A nanobody against a Methanosarcinaceae ferredoxin subunit

The nanobody covers a surface made mostly of strands and their adjoining loops, where nonpolar side chains lie among exposed backbone groups and a few charges. The target is the ferredoxin subunit of nitrite reductase and ring-hydroxylating dioxygenase from Methanosarcinaceae, possibly a single domain of it. All structures and binding effects here are computed, and none is measured.

Target sequence: MSAWIVAMEDKLAEEKMNVITVEGKKILLIRKEGTVYAIDNKCPHMGCPLKGGILEGYVLKCSCHNWGFDIRTGMNAKTGAYVDKPDSKVSTYQTKISDGNISVML

Starting nanobody: ELQLVESGGGLVQAGGSLTVSCAASGRTISNSSLGWSRQAPGKERELVAGIMSRGNAIYADTVKGRFTISRDNAKNTLYLQMNSLKPEDTAMYYCAANLQESYGEYQYYWGQGTQVTVSG

Numbering runs sequentially along each chain rather than by an antibody scheme. Each candidate makes one edit to the baseline, the best binder so far, which at first is the starting nanobody.

Problem: Were the binder to carry Y108R in CDR3, how would it fare against the baseline?

Solution: Likely far worse. The binder's Tyr108 rests on target Ile5 and Val22, and its backbone hydrogen-bonds to that of target Thr21. Arginine yields no reliable pose, perhaps because a flexible, charged chain suits this nonpolar patch poorly.

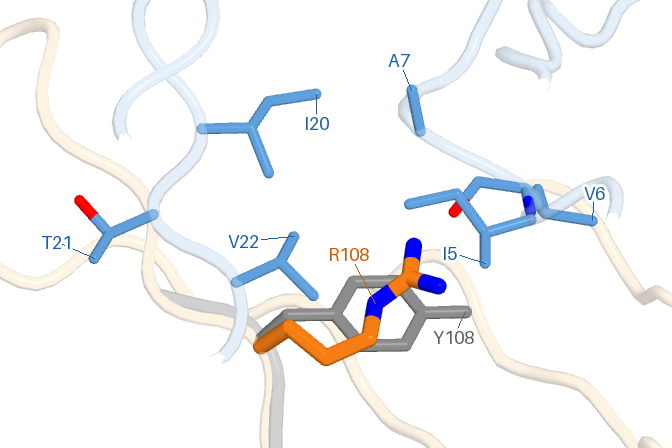
Y108R is laid onto the earlier pose, with the old side chain gray, the new one orange and target residues, including Ile5, Thr21 and Val22, blue. Each close-up shows one of several predicted models, with close polar atoms joined by dashes; only those that persist from model to model count as bonds in the text.

Problem: Could you tell me whether Y108E improves affinity?

Solution: No, predicted affinity drops sharply. With glutamate, the binder cannot be placed with confidence. Since both charges fare badly, losing tyrosine's fit against target Ile5 and Val22 is a likelier cause than the sign of the charge.

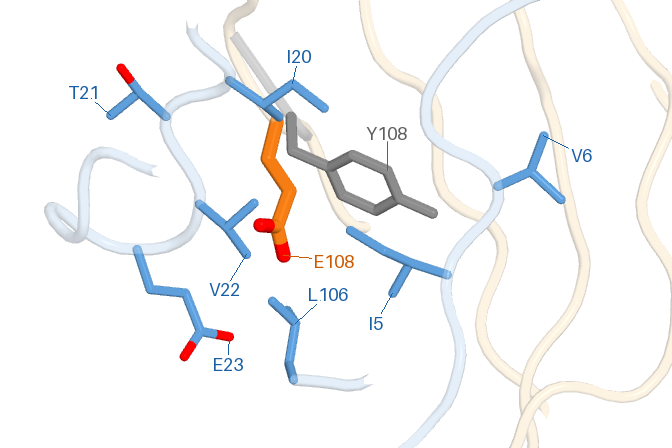
Y108E is overlaid on the earlier pose near target Ile5, Val22 and Glu23.

Problem: Suppose someone swaps in G50A in CDR2. Is that an upgrade for binding?

Solution: No, a large predicted downgrade. The binder's Gly50 only grazes target Val6, and the alanine version has no dependable pose. There may be no room for even a methyl group.

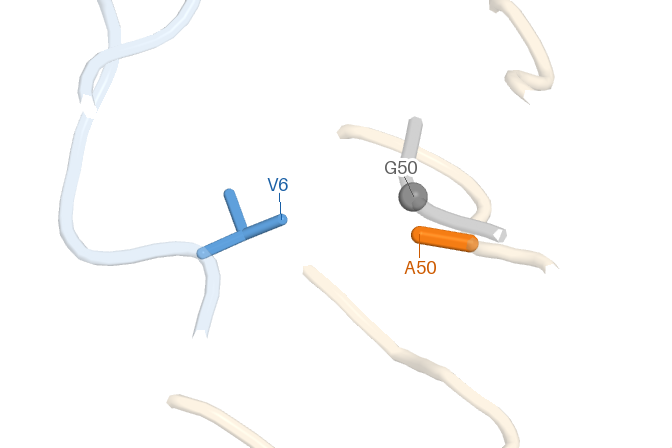
G50A is shown beside target Val6.

Problem: How would the binder fare with Y108F?

Solution: Likely far worse than the baseline. Phenylalanine keeps a ring that could cover target Ile5 and Val22, yet no convincing complex emerges. This points to a role for tyrosine's hydroxyl, though the baseline's contacts do not explain it.

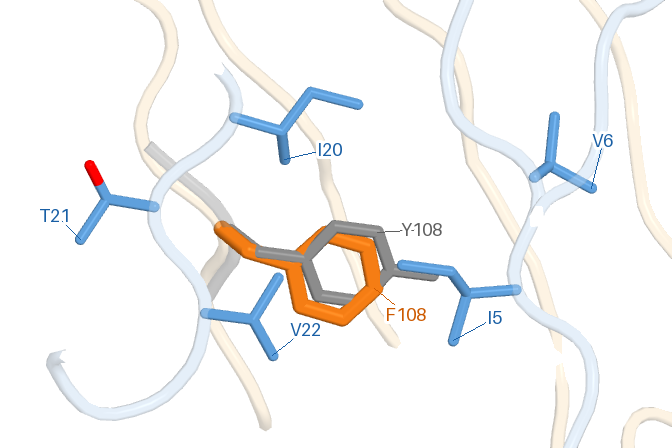
Y108F is laid onto the earlier pose near target Ile5, Val6 and Val22.

Problem: Does S33D in CDR1 improve affinity?

Solution: No, predicted affinity falls steeply. The binder's Ser33 lightly brushes the target from Val6 to Glu9, and aspartate leaves the pose uncertain. Its charge may be unwelcome beside target Glu9 and the nonpolar Val6 and Met8.

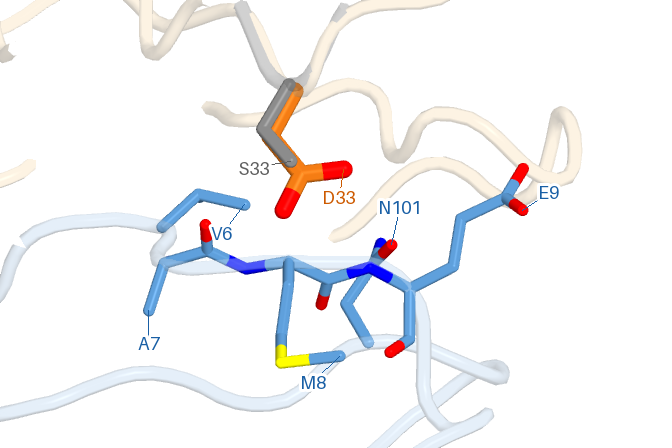
S33D is overlaid on the earlier pose beside target Val6, Met8 and Glu9.

Problem: Would I58S in CDR2 be an upgrade?

Solution: No, a large downgrade is expected. The binder's Ile58 lies against target Val6 and Asp99. Serine gives no trustworthy pose, plausibly because it is too small and polar to supply that packing.

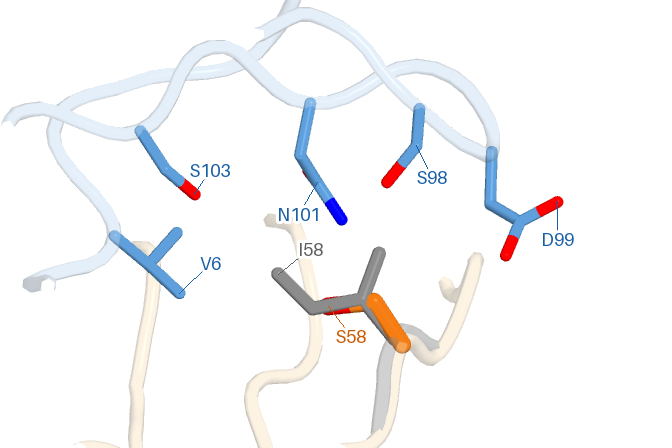
I58S is laid onto the earlier pose near target Val6, Asp99 and Asn101.

Problem: Were the binder to carry S33V, how would it compare with the baseline?

Solution: Likely better, and S33V is carried forward. Where serine only skimmed the surface, valine packs against target Val6 and Met8, whose nonpolar side chains probably suit its methyl groups. Elsewhere, binder Ile58 gains contact with target Asn101, and binder Tyr108 gains a hydrogen bond to the backbone of target Val6.

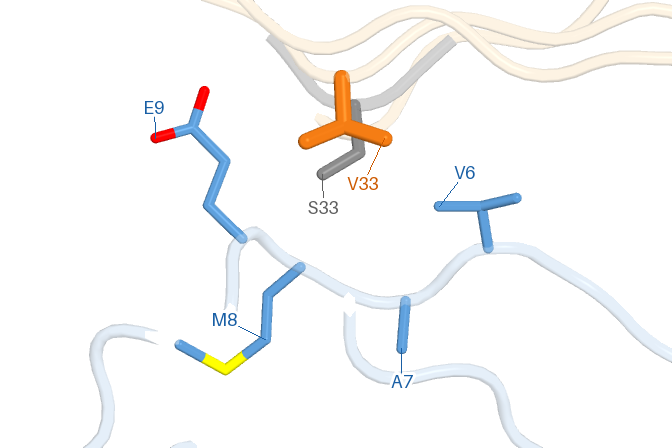
S33V is shown with target Val6, Ala7, Met8 and Glu9.

Problem: Could you tell me whether I58A improves on this new baseline's affinity?

Solution: No, computed affinity drops a long way. The binder's Ile58 now spans target Val6, Asp99 and Asn101, while alanine gives no settled pose. Alanine is nonpolar, so lost bulk is a likely explanation for both this result and serine's.

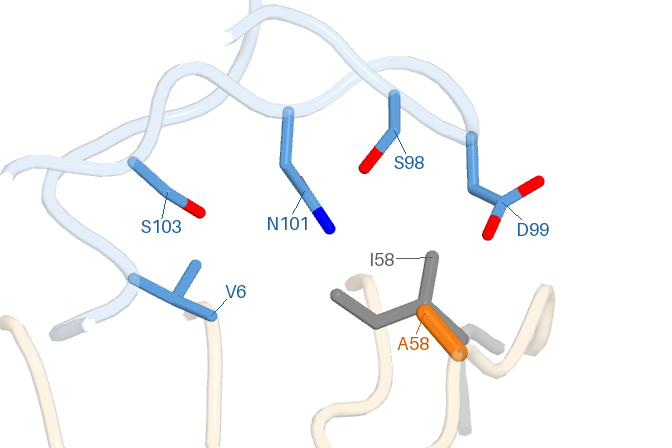
I58A is shown with target Val6, Asp99 and Asn101.

Problem: Suppose Y108L is swapped in. Is that an upgrade?

Solution: No, a large predicted downgrade, with no reliable pose. Leucine is hydrophobic, but it lacks both the flat ring that covers target Ile5 and Val22 and the hydroxyl that can reach the backbone of target Val6. Either loss could matter.

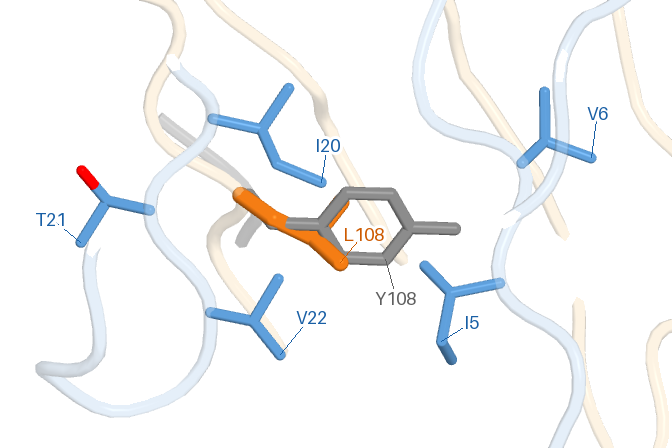
Y108L is shown with target Ile5, Val6 and Val22.

Problem: How would a binder carrying I58V fare?

Solution: Likely worse than the baseline. Valine keeps contact with target Asp99 but loses Val6 and Asn101, and binder Tyr108 loses its hydrogen bond to target Val6. The setback is smaller than with alanine or serine, consistent with valine retaining most of isoleucine's bulk.

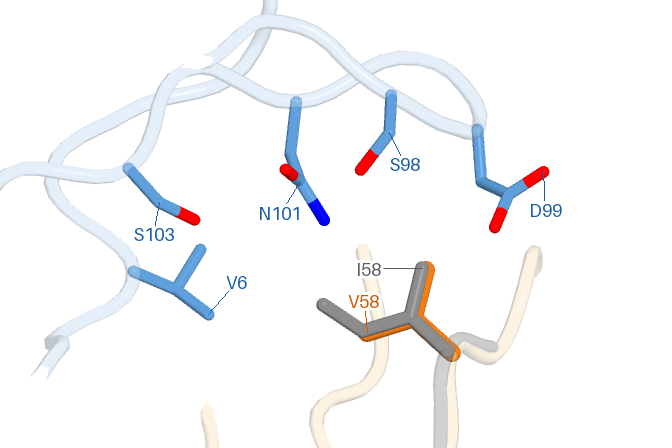
I58V is shown near target Val6, Asp99 and Asn101.

Problem: Does Y103P in CDR3 improve affinity?

Solution: Yes, predicted affinity improves, and Y103P joins S33V in the baseline. Both residues hydrogen-bond through their backbone to target Lys51, so the contacts do not explain the gain. Proline restricts backbone motion and may help hold the loop in its bound shape.

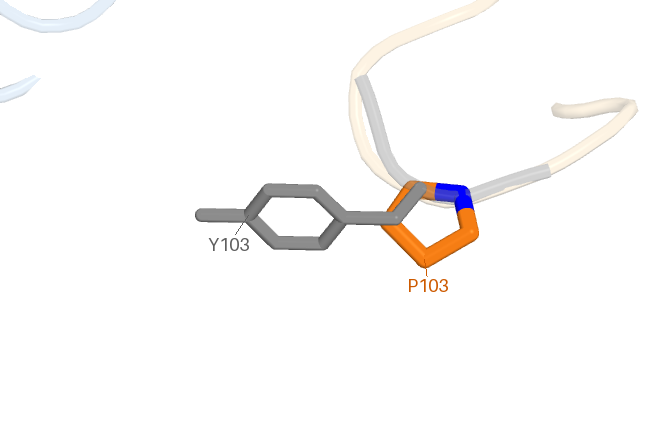
Y103P is shown with no target residue close enough to be drawn.

Problem: Would swapping in Y108V be an upgrade?

Solution: No, a large downgrade is predicted. The baseline's Tyr108 still covers target Ile5 and Val22, whereas valine leaves the binder's placement unresolved. A short, branched side chain probably cannot span the same patch.

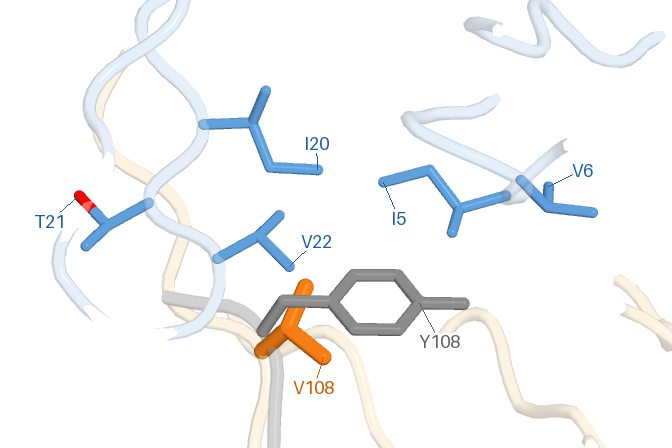
Y108V is shown with target Ile5, Thr21 and Val22.

Problem: Were the binder to carry Q107G in CDR3, how would it fare?

Solution: Likely far worse than the baseline. The binder's Gln107 leans on target Thr21 and hydrogen-bonds to its backbone. Glycine gives no credible pose. It removes the side chain and may also loosen a stretch of CDR3 that pairs with the target strand.

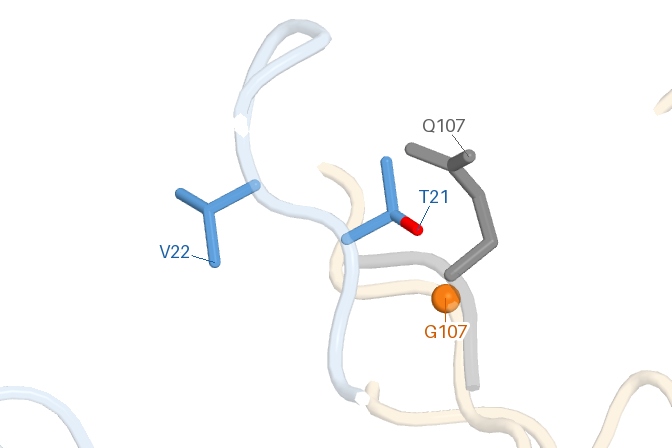
Q107G is shown beside target Thr21 and Val22.

Problem: Can you say whether V33Q improves affinity?

Solution: No, modelled affinity drops. Glutamine keeps valine's contact with target Met8 but gives up Val6. Binder Leu47 also comes away from target Trp4 and Val6, and binder Ser53 loses its backbone hydrogen bond to target Glu9. The longer, polar side chain may nudge this part of the interface out of place.

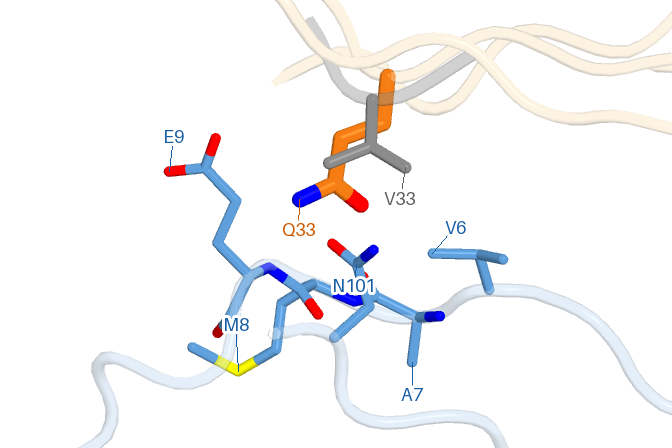
V33Q is shown with target Val6, Met8 and Glu9.

Problem: Suppose someone introduces G50D. Is that an upgrade?

Solution: No, a large predicted downgrade. Aspartate adds bulk and charge where the binder's glycine just reaches target Val6, and no dependable pose results. Together with alanine, this suggests a tight space or a backbone shape that needs glycine.

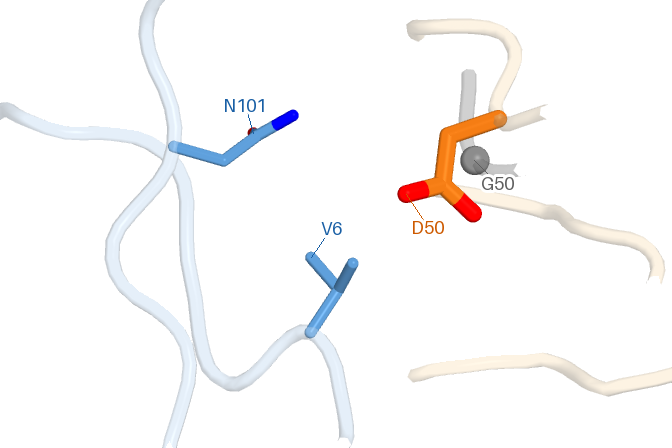
G50D is shown near target Val6 and Asn101.

Problem: How would the binder fare with G104D in CDR3?

Solution: Likely worse than the baseline. Aspartate keeps glycine's backbone pairing with target Val19, touches target Asn18 and Lys51, and forms a salt bridge with that lysine. However, the backbone hydrogen bonds from binder positions 103 and 104 to the lysine disappear. Binder Glu105 also loses contact with target Val19, as does binder Tyr106 with target Asn18. The new salt bridge apparently does not repay the disturbance to the loop.

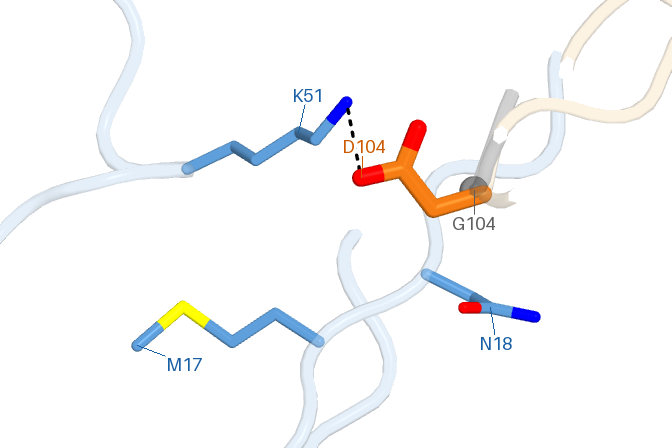
G104D is shown with target Met17, Asn18 and Lys51.

Problem: Does Y108I improve affinity?

Solution: No, predicted affinity falls sharply, and the binder has no well-defined pose. As with leucine and valine, hydrophobicity alone seems insufficient to replace tyrosine on target Ile5 and Val22.

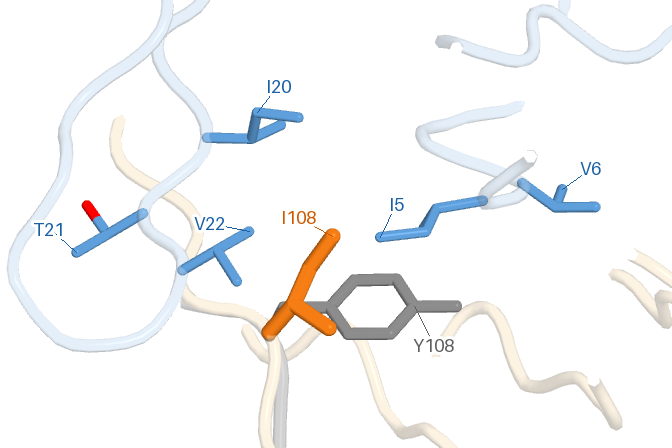
Y108I is shown with target Ile5, Ile20 and Val22.

Problem: Would Y106H in CDR3 be an upgrade?

Solution: No, a large downgrade is expected. Histidine preserves tyrosine's backbone pairing with target Val19 and Thr21 and its contact with target Ile20. It trades packing against target Asn18 for a hydrogen bond, while binder Ile58 loses contact with target Asn101. The smaller, more polar ring may cover the strand less well, though these modest changes do not fully explain so large a loss.

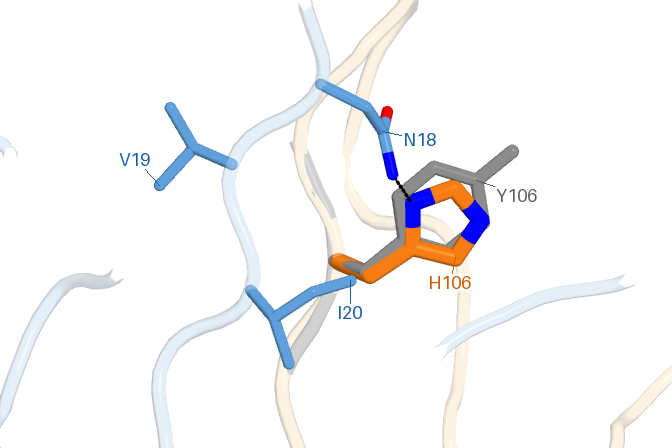
Y106H is shown with target Asn18, Val19 and Ile20.

Problem: Were the binder to carry M52N in CDR2, how would it fare?

Solution: Likely better than the baseline, and M52N is kept. Asparagine gives up methionine's contact with target Val6 but still lies against target Glu9 and Asn101. It adds hydrogen bonds to target Asn101 and the backbone of Gly100. Nearby, binder Asn56 gains a backbone hydrogen bond to target Asn101 and binder Ile58 reaches target Ser98, although binder Glu105 loses contact with target Val19. A short amide appears to suit this polar edge of the site.

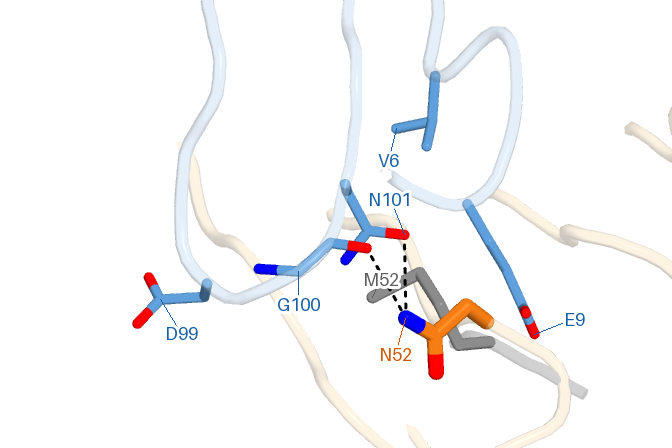
M52N is shown with target Val6, Glu9, Gly100 and Asn101.

The best design overall carries S33V, M52N and Y103P. It is predicted to bind far better than the starting nanobody, and its interface is modelled with confidence.

Final nanobody: ELQLVESGGGLVQAGGSLTVSCAASGRTISNSVLGWSRQAPGKERELVAGINSRGNAIYADTVKGRFTISRDNAKNTLYLQMNSLKPEDTAMYYCAANLQESPGEYQYYWGQGTQVTVSG

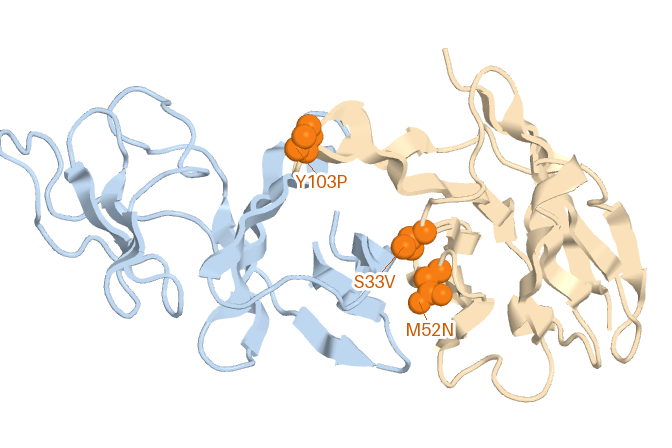
The whole final complex shows the target in pale blue and the binder in pale orange, with side chains that differ from the start as orange spheres.

The predictions favor a CDR3 that runs along the target strand, with binder Gly104, Tyr106 and Tyr108 pairing backbone to backbone with target Val19 and Thr21. Tyrosine is preferred at binder position 108 over every replacement tried, and in the final model it both covers target Ile5 and Val22 and hydrogen-bonds to the backbone of Val6. The loop also does best with proline at 103, glycine at 104, tyrosine at 106 and glutamine at 107.

Around target Val6, the predictions favor closely sized binder residues: a compact, nonpolar valine at 33, glycine at 50 and the full length of isoleucine at 58. Beside target Gly100 and Asn101, they favor a hydrogen-bonding asparagine at binder position 52. Binder Leu47 and Trp110 add framework packing, and binder Arg45 and Glu105 form salt bridges with target Glu23 and Lys51, though no candidate tests these four positions.

The predictions weigh against replacing either of the binder's tyrosines at 106 and 108, shortening 58 or 107, adding side chains at 50 or 104, and placing an acidic or long polar residue at 33. A new hydrogen bond or salt bridge is not enough to favor an edit, so the packing and backbone bonds around it need checking too.